Researcher: How does a binder grip a surface where leucines, a valine and a phenylalanine sit among aspartates and arginines? That mix of oily and charged groups is the problem posed by this site on a GGDEF domain-containing protein from Thermoleophilia.

The target sequence: MNGSGHRRRGSDGRPRPSLIAPTPAGPLGVPDPDGVCRSIDLALSEARRGRRHLTLVAIDVHGADLDLDLTLHRVADAIRNMVRHTDGIWRDSPSSLALLLADVDGPTVEPVLARIRLRLKDAFPGVTSMGRAAAPPGVKAADLLSLARGDRDV

The starting minibinder, 92 residues long: SEEEREKRIERIEDALEILEDIYFMFALNKKMSKKEKEKKAKKELKEMEEDEELKEFIKELKEEYKKKDGKLKIAISAYIKKLRKELEELKQ

Predicted starting complex, target first:
Amino acid sequence: MNGSGHRRRGSDGRPRPSLIAPTPAGPLGVPDPDGVCRSIDLALSEARRGRRHLTLVAIDVHGADLDLDLTLHRVADAIRNMVRHTDGIWRDSPSSLALLLADVDGPTVEPVLARIRLRLKDAFPGVTSMGRAAAPPGVKAADLLSLARGDRDV
Amino acid sequence: SEEEREKRIERIEDALEILEDIYFMFALNKKMSKKEKEKKAKKELKEMEEDEELKEFIKELKEEYKKKDGKLKIAISAYIKKLRKELEELKQ
Repeated sequence: MNGSGHRRRGSDGRPRPSLIAPTPAGPLGVPDPDGVCRSIDLALSEARRGRRHLTLVAIDVHGADLDLDLTLHRVADAIRNMVRHTDGIWRDSPSSLALLLADVDGPTVEPVLARIRLRLKDAFPGVTSMGRAAAPPGVKAADLLSLARGDRDV
Repeated sequence: SEEEREKRIERIEDALEILEDIYFMFALNKKMSKKEKEKKAKKELKEMEEDEELKEFIKELKEEYKKKDGKLKIAISAYIKKLRKELEELKQ
């Protein structure tokens, strides 16, 4: 039928304007794992109703001589310029970010992921790892995060 | 004033761009020696000091450098955090 019960234009095209409130902790704030999970679960519920695809990206930062607060902020800023303002970016741990990408089908997210991988390799060589998981039907945020984290290189 | 607040925000953002580039050169460039990094950092900081709108930040960074026992990478990261705190307060 119309794809969504909200009668929004372009429900099966480009991501809708802001599906999700931004993370309560922001990229620079104190990590809020429970708040991140709540935000992702809300997005999963909305996507299920609209039959939209979501991809979660887990980005870990590591390095003995890095200031993690500054590095996560810089990573988040770099990614923010490459994604829509409606995509979610959260600090889900002291050393990691969770990025939620909304799309209408799985293949359309691949160019975005490729650009993010290249940007991180160029700007943060050797200190980031990135994994992703497309959301299966009925998945909960905690399990989706685990899938994305399990996909990280090394 | 609103105009002065917006001008201050822009100056801080300009300074942060330069200082963060220097910090990540220290943190991420594995091909340069420590001395080469310090030489390049001091050159870029001198250019910033010669900029009328940014030279005030260098004065403050020098005080942080003294507090951190002349450890430039640590002083820069500490000063970046101070500037980001001021920036957040200005943007409220």

Modeller: The binder meets the site with its first and fourth helices. All structures and effects on binding described here come from computation, with no experimental measurement behind them.

Researcher: What happens with lysine in place of Glu20, on the binder's first helix?

Modeller: Glu20 forms a salt bridge with target Arg74. The substitution is predicted to impair binding severely, and the starting design remains the parent sequence. No reliable pose emerges, but repulsion between lysine and arginine is a plausible cause.

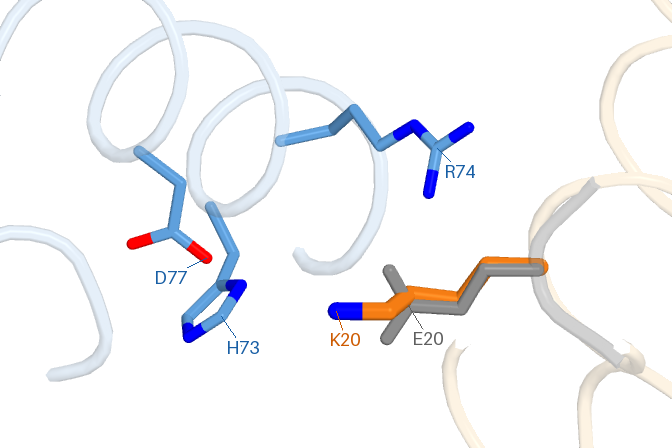
Lysine in place of Glu20 near target His73, Arg74 and Asp77, with the old side chain gray, the new one orange and target residues blue. Only one of the repeated predictions is pictured each time, with dashes for its possible hydrogen bonds; some don't hold up in repeat predictions, and the text doesn't count them.

Researcher: And serine in place of Glu20, tyrosine in place of Phe24 and arginine in place of Lys73, together?

Modeller: Beside the Glu20 bridge, Phe24 rests against target Leu70, Thr71 and Arg74, while Lys73, on the fourth helix, hydrogen-bonds to the backbone of target Asp65. This variant comes out far behind in the prediction. It cannot be placed with confidence, and no single substitution can take the blame.

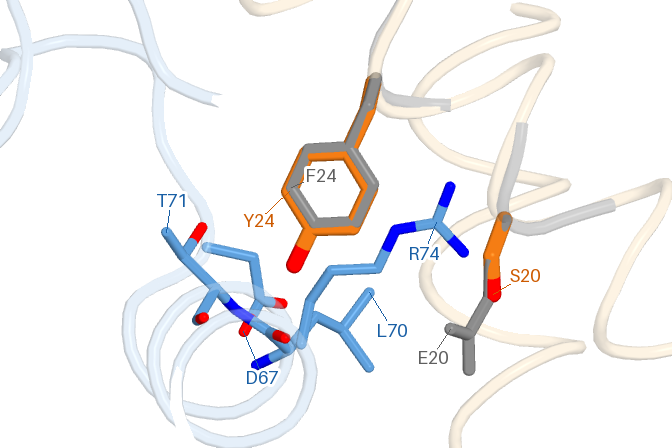
Tyrosine in place of Phe24 and serine in place of Glu20, with target Asp67, Leu70, Thr71 and Arg74.

Researcher: What about arginine in place of Asp21?

Modeller: This first-helix aspartate also pairs with target Arg74. The variant is predicted to bind worse. The new arginine finds no lasting partner, so the cost probably lies in losing an attraction between opposite charges.

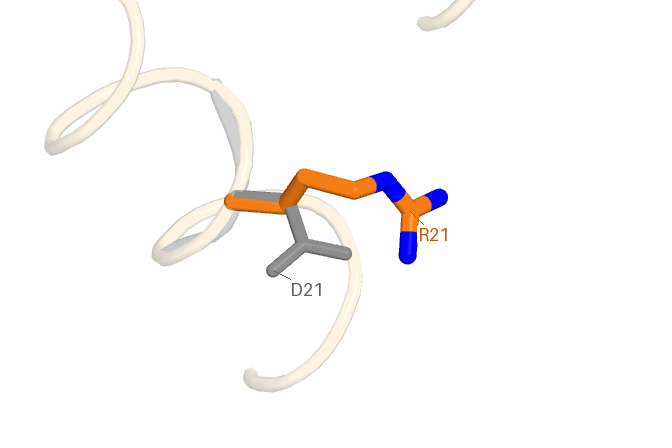
Arginine in place of Asp21, with no target residue near enough to draw.

Researcher: Does methionine in place of Glu88 matter?

Modeller: Glu88, on the fourth helix, has no consistent contact with the target. Predicted binding is essentially unchanged, and the parent sequence stays. Methionine makes no stable contact either, which may be why.

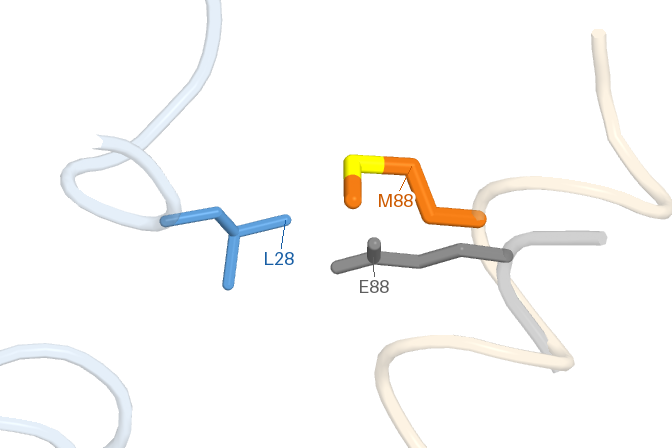
Methionine in place of Glu88, near target Leu28.

Researcher: How does lysine in place of Phe24 fare?

Modeller: That ring lies over target Leu70, Thr71 and Arg74. The modelled interface deteriorates sharply, leaving no trustworthy pose. Presumably lysine gives up broad nonpolar contact while bringing positive charge close to Arg74.

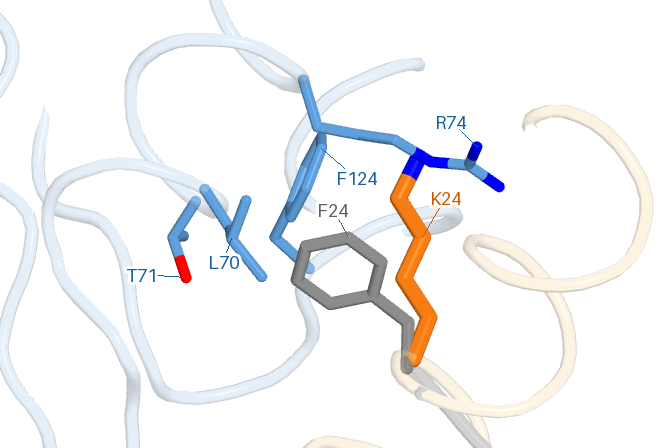
Lysine in place of Phe24, with target Leu70, Thr71, Arg74 and Phe124.

Researcher: And lysine in place of Ser77?

Modeller: Ser77, on the fourth helix, only grazes target Asp67 and Leu70. The change is computed to be unfavorable. Lysine leans on Asp67, but the binder moves, and its Tyr23 and Lys73 lose their hydrogen bonds to the target backbone. The longer side chain may crowd this spot.

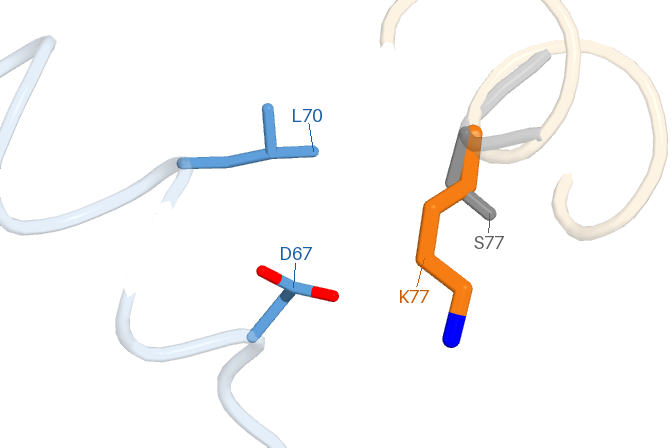
Lysine in place of Ser77, beside target Asp67 and Leu70.

Researcher: What does tyrosine in place of Phe24 do alone?

Modeller: It adds a hydroxyl to the ring covering target Leu70, Thr71 and Arg74, and is predicted to impair binding. Tyrosine keeps those contacts, reaches target Phe124 and hydrogen-bonds to Thr71's side chain and backbone. Binder Glu88 gains contact with target Pro27, while binder Lys81 leaves Leu70. These contacts do not explain the decline, though burying a hydroxyl may cost more than its bonds repay.

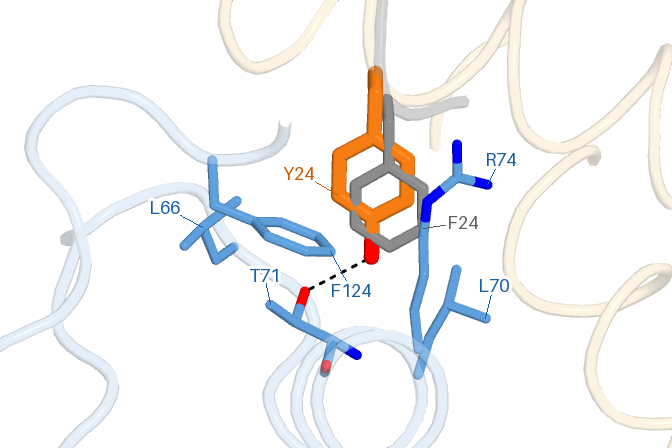
Tyrosine in place of Phe24, among target Leu66, Leu70, Thr71, Arg74 and Phe124.

Researcher: Suppose a round combines tyrosine in place of Glu20, methionine in place of Ala27 and glutamate in place of Lys73.

Modeller: Glu20 pairs with target Arg74, Ala27 on the first helix just brushes target Leu66, and Lys73 bonds to the backbone of target Asp65. The combination is predicted to improve binding and becomes the parent sequence.

In a shifted pose, Tyr20 lies against target Leu70 and Arg74, Met27 meets Asp65 and Leu66, and Glu73 has no regular partner. Binder Glu17 now bridges to Arg74, and Phe24 reaches target Phe124, though Lys81 leaves Leu70. Broader packing with a replacement salt bridge could explain the gain, but the credit cannot be divided.

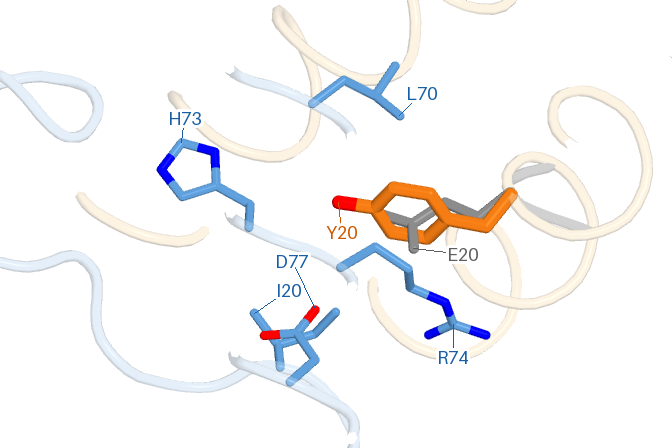
Tyrosine in place of Glu20, with target Leu70, His73, Arg74 and Asp77.

Researcher: What of glutamate in place of Leu16, glutamate in place of Lys81 and aspartate in place of Lys85?

Modeller: Only Lys81, on the fourth helix, engages the target consistently, through a salt bridge to Asp67. The variant is predicted to bind much worse than the parent sequence. The pose moves, and none of the new acids holds a contact. Reversing charge near target aspartates is a likely cause, although losing Leu16 might also disturb the binder's fold.

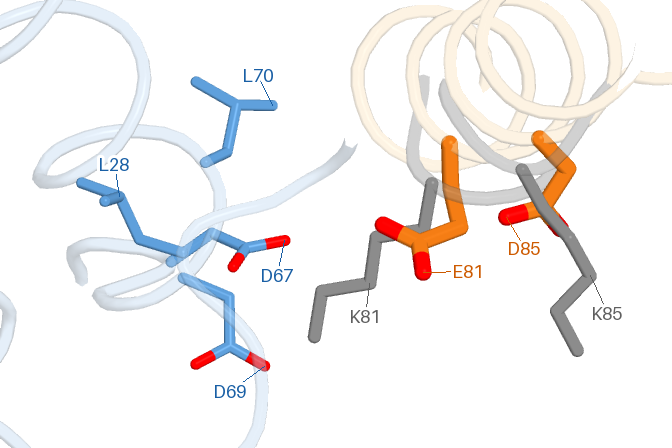
Glutamate in place of Lys81 and aspartate in place of Lys85, near target Asp67, Asp69 and Leu70.

Researcher: And tryptophan in place of Arg84?

Modeller: In the parent sequence, this fourth-helix arginine touches target His73 and pairs with target Asp77. The modelled interface improves, and the substitution is carried forward. The binder resettles with Trp84 against target Asp69, Leu70 and His73, and Lys81 gains a bridge to Asp69. The broad ring and the new charge pair probably outweigh the lost one.

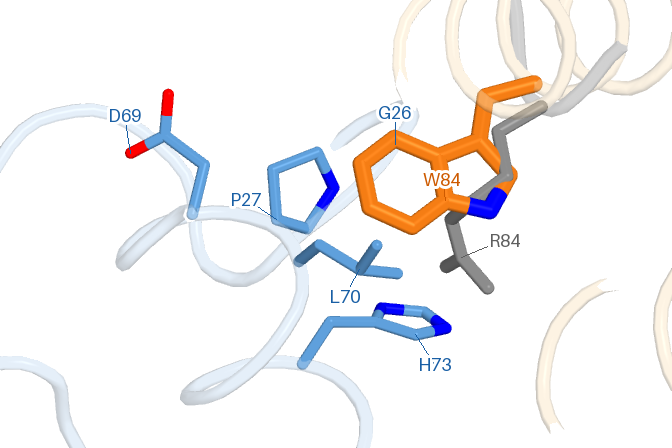
Tryptophan in place of Arg84, with target Pro27, Asp69, Leu70 and His73.

Researcher: How about lysine in place of Glu17, tryptophan in place of Tyr20 and arginine in place of Glu44?

Modeller: Glu17 bridges to target Arg74, Tyr20 covers target Leu70 and Arg74, and Glu44, on the second helix, has no persistent target contact. This round comes out far behind in the prediction. The pose changes, Trp20 sits against target His73 and Arg74, and neither Lys17 nor Arg44 engages. Losing the bridge and the ring's contact with Leu70 may both contribute.

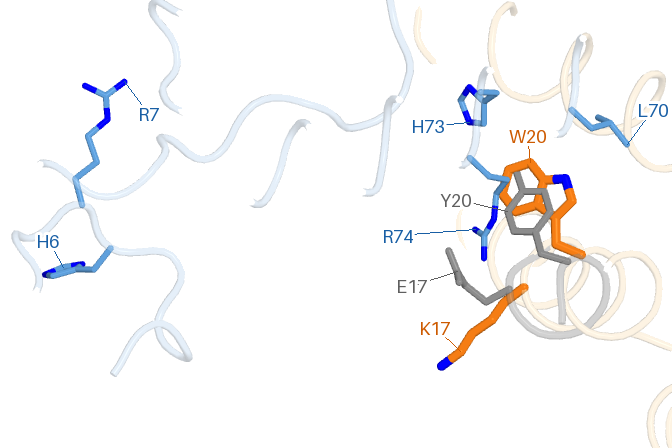
Tryptophan in place of Tyr20 and lysine in place of Glu17, near target Arg7, Leu70, His73 and Arg74.

Researcher: And lysine in place of Arg5, aspartate in place of Tyr20 and glutamate in place of Leu54?

Modeller: Tyr20 rests on target Leu70 and Arg74, whereas Arg5 in the first helix and Leu54 in a loop lack stable target contacts. The set is computed to be unfavorable. Lys5 and Glu54 stay unengaged. As the binder shifts, its Asp20 and Asp21 pair with Arg74, but Glu17 loses its bridge and Phe24 leaves target Phe124. Extra charge pairing seems not to replace the aromatic packing, though the other substitutions could matter too.

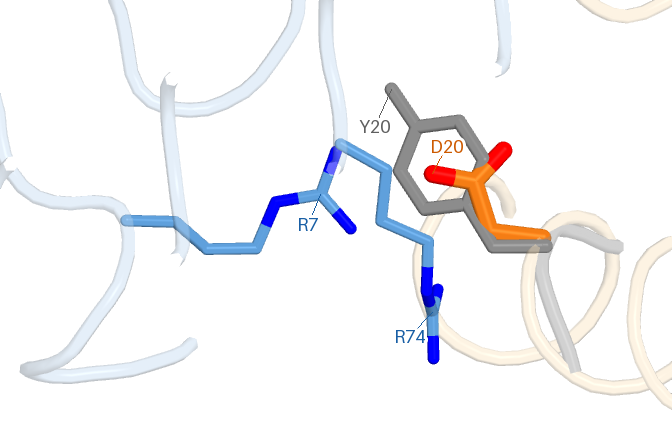
Aspartate in place of Tyr20, with target Arg7 and Arg74.

Researcher: What follows from tryptophan in place of Phe24?

Modeller: Phe24 now touches target Leu70, Thr71, Arg74 and Phe124. The substitution is predicted to impair binding greatly. Tryptophan meets the same residues, but the pose shifts and binder Leu28 loses target Val127. The larger ring may wedge the surfaces apart.

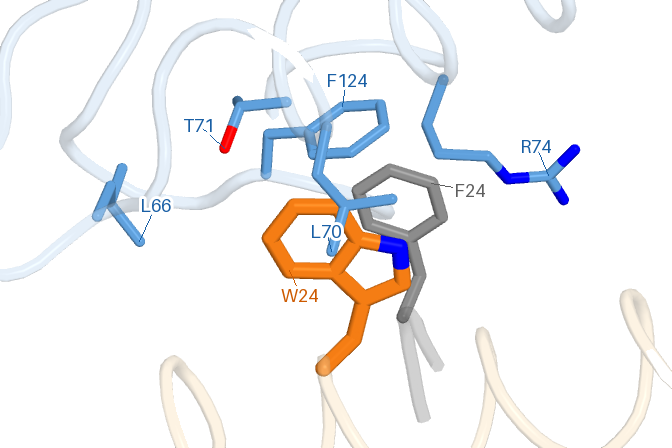
Tryptophan in place of Phe24, among target Leu66, Leu70, Thr71, Arg74 and Phe124.

Researcher: And histidine in place of Tyr23?

Modeller: From the first helix, Tyr23 hydrogen-bonds to the backbone of target Asp67 and lies against target Leu70. The modelled interface deteriorates steeply. Histidine keeps the Leu70 contact but lacks the backbone bond, probably because it is too short. Binder Ser77 gains a hydrogen bond to Asp67, while Lys81 loses its bridge to target Asp69.

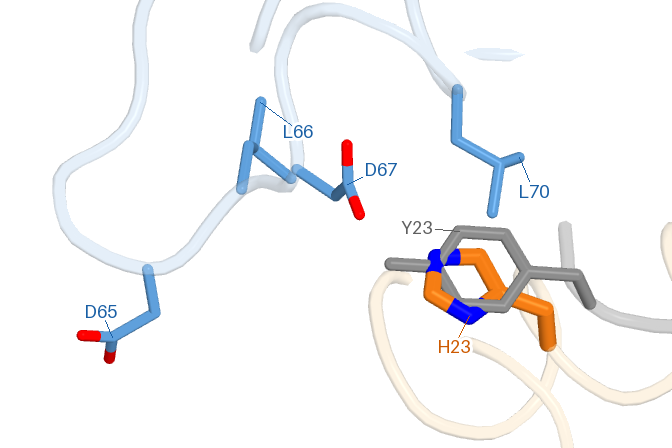
Histidine in place of Tyr23, near target Asp65, Leu66, Asp67 and Leu70.

Researcher: What about leucine in place of Tyr23?

Modeller: The same backbone bond and Leu70 contact are involved. This variant is predicted to bind far worse, with no dependable pose. Leucine's side chain cannot hydrogen-bond, so together with histidine it suggests that tyrosine's reach and hydroxyl matter here.

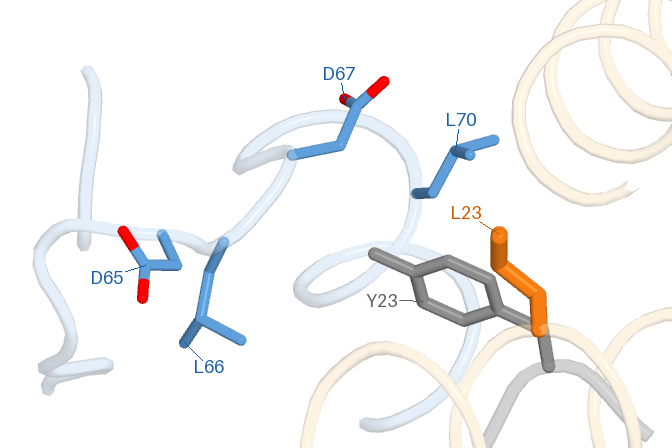
Leucine in place of Tyr23, near target Asp65, Leu66, Asp67 and Leu70.

Researcher: Which design leads overall?

Modeller: The one with tyrosine in place of Glu20, methionine in place of Ala27, glutamate in place of Lys73 and tryptophan in place of Arg84. It is predicted to bind far better than the start, with a confidently modelled interface.

Its sequence: SEEEREKRIERIEDALEILYDIYFMFMLNKKMSKKEKEKKAKKELKEMEEDEELKEFIKELKEEYKKKDGKLEIAISAYIKKLWKELEELKQ

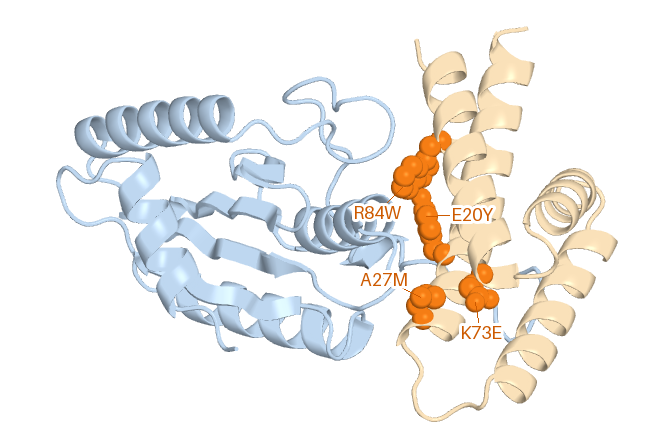
The whole final complex, with the target pale blue, the binder pale orange and side chains that differ from the start as orange spheres.

Researcher: So what does this target want from a binder?

Modeller: The predictions favor surrounding target Leu70 with binder Tyr20, Tyr23, Phe24, Ile80 and Trp84. Position 23 favors tyrosine, which bonds to the target backbone, and position 24 favors phenylalanine over charged, hydroxylated or larger replacements. Binder Met27 extends the packing to target Asp65 and Leu66, and binder Leu28 to target Phe124, Pro125 and Val127, although Met27 is only assessed in combination.

Around that core, the predictions favor complementary charges: binder Glu17 facing target Arg74, and binder Lys81 facing target Asp67 and Asp69. They argue against positive side chains near Arg74, a long lysine at binder position 77 and, less certainly, acids facing those aspartates.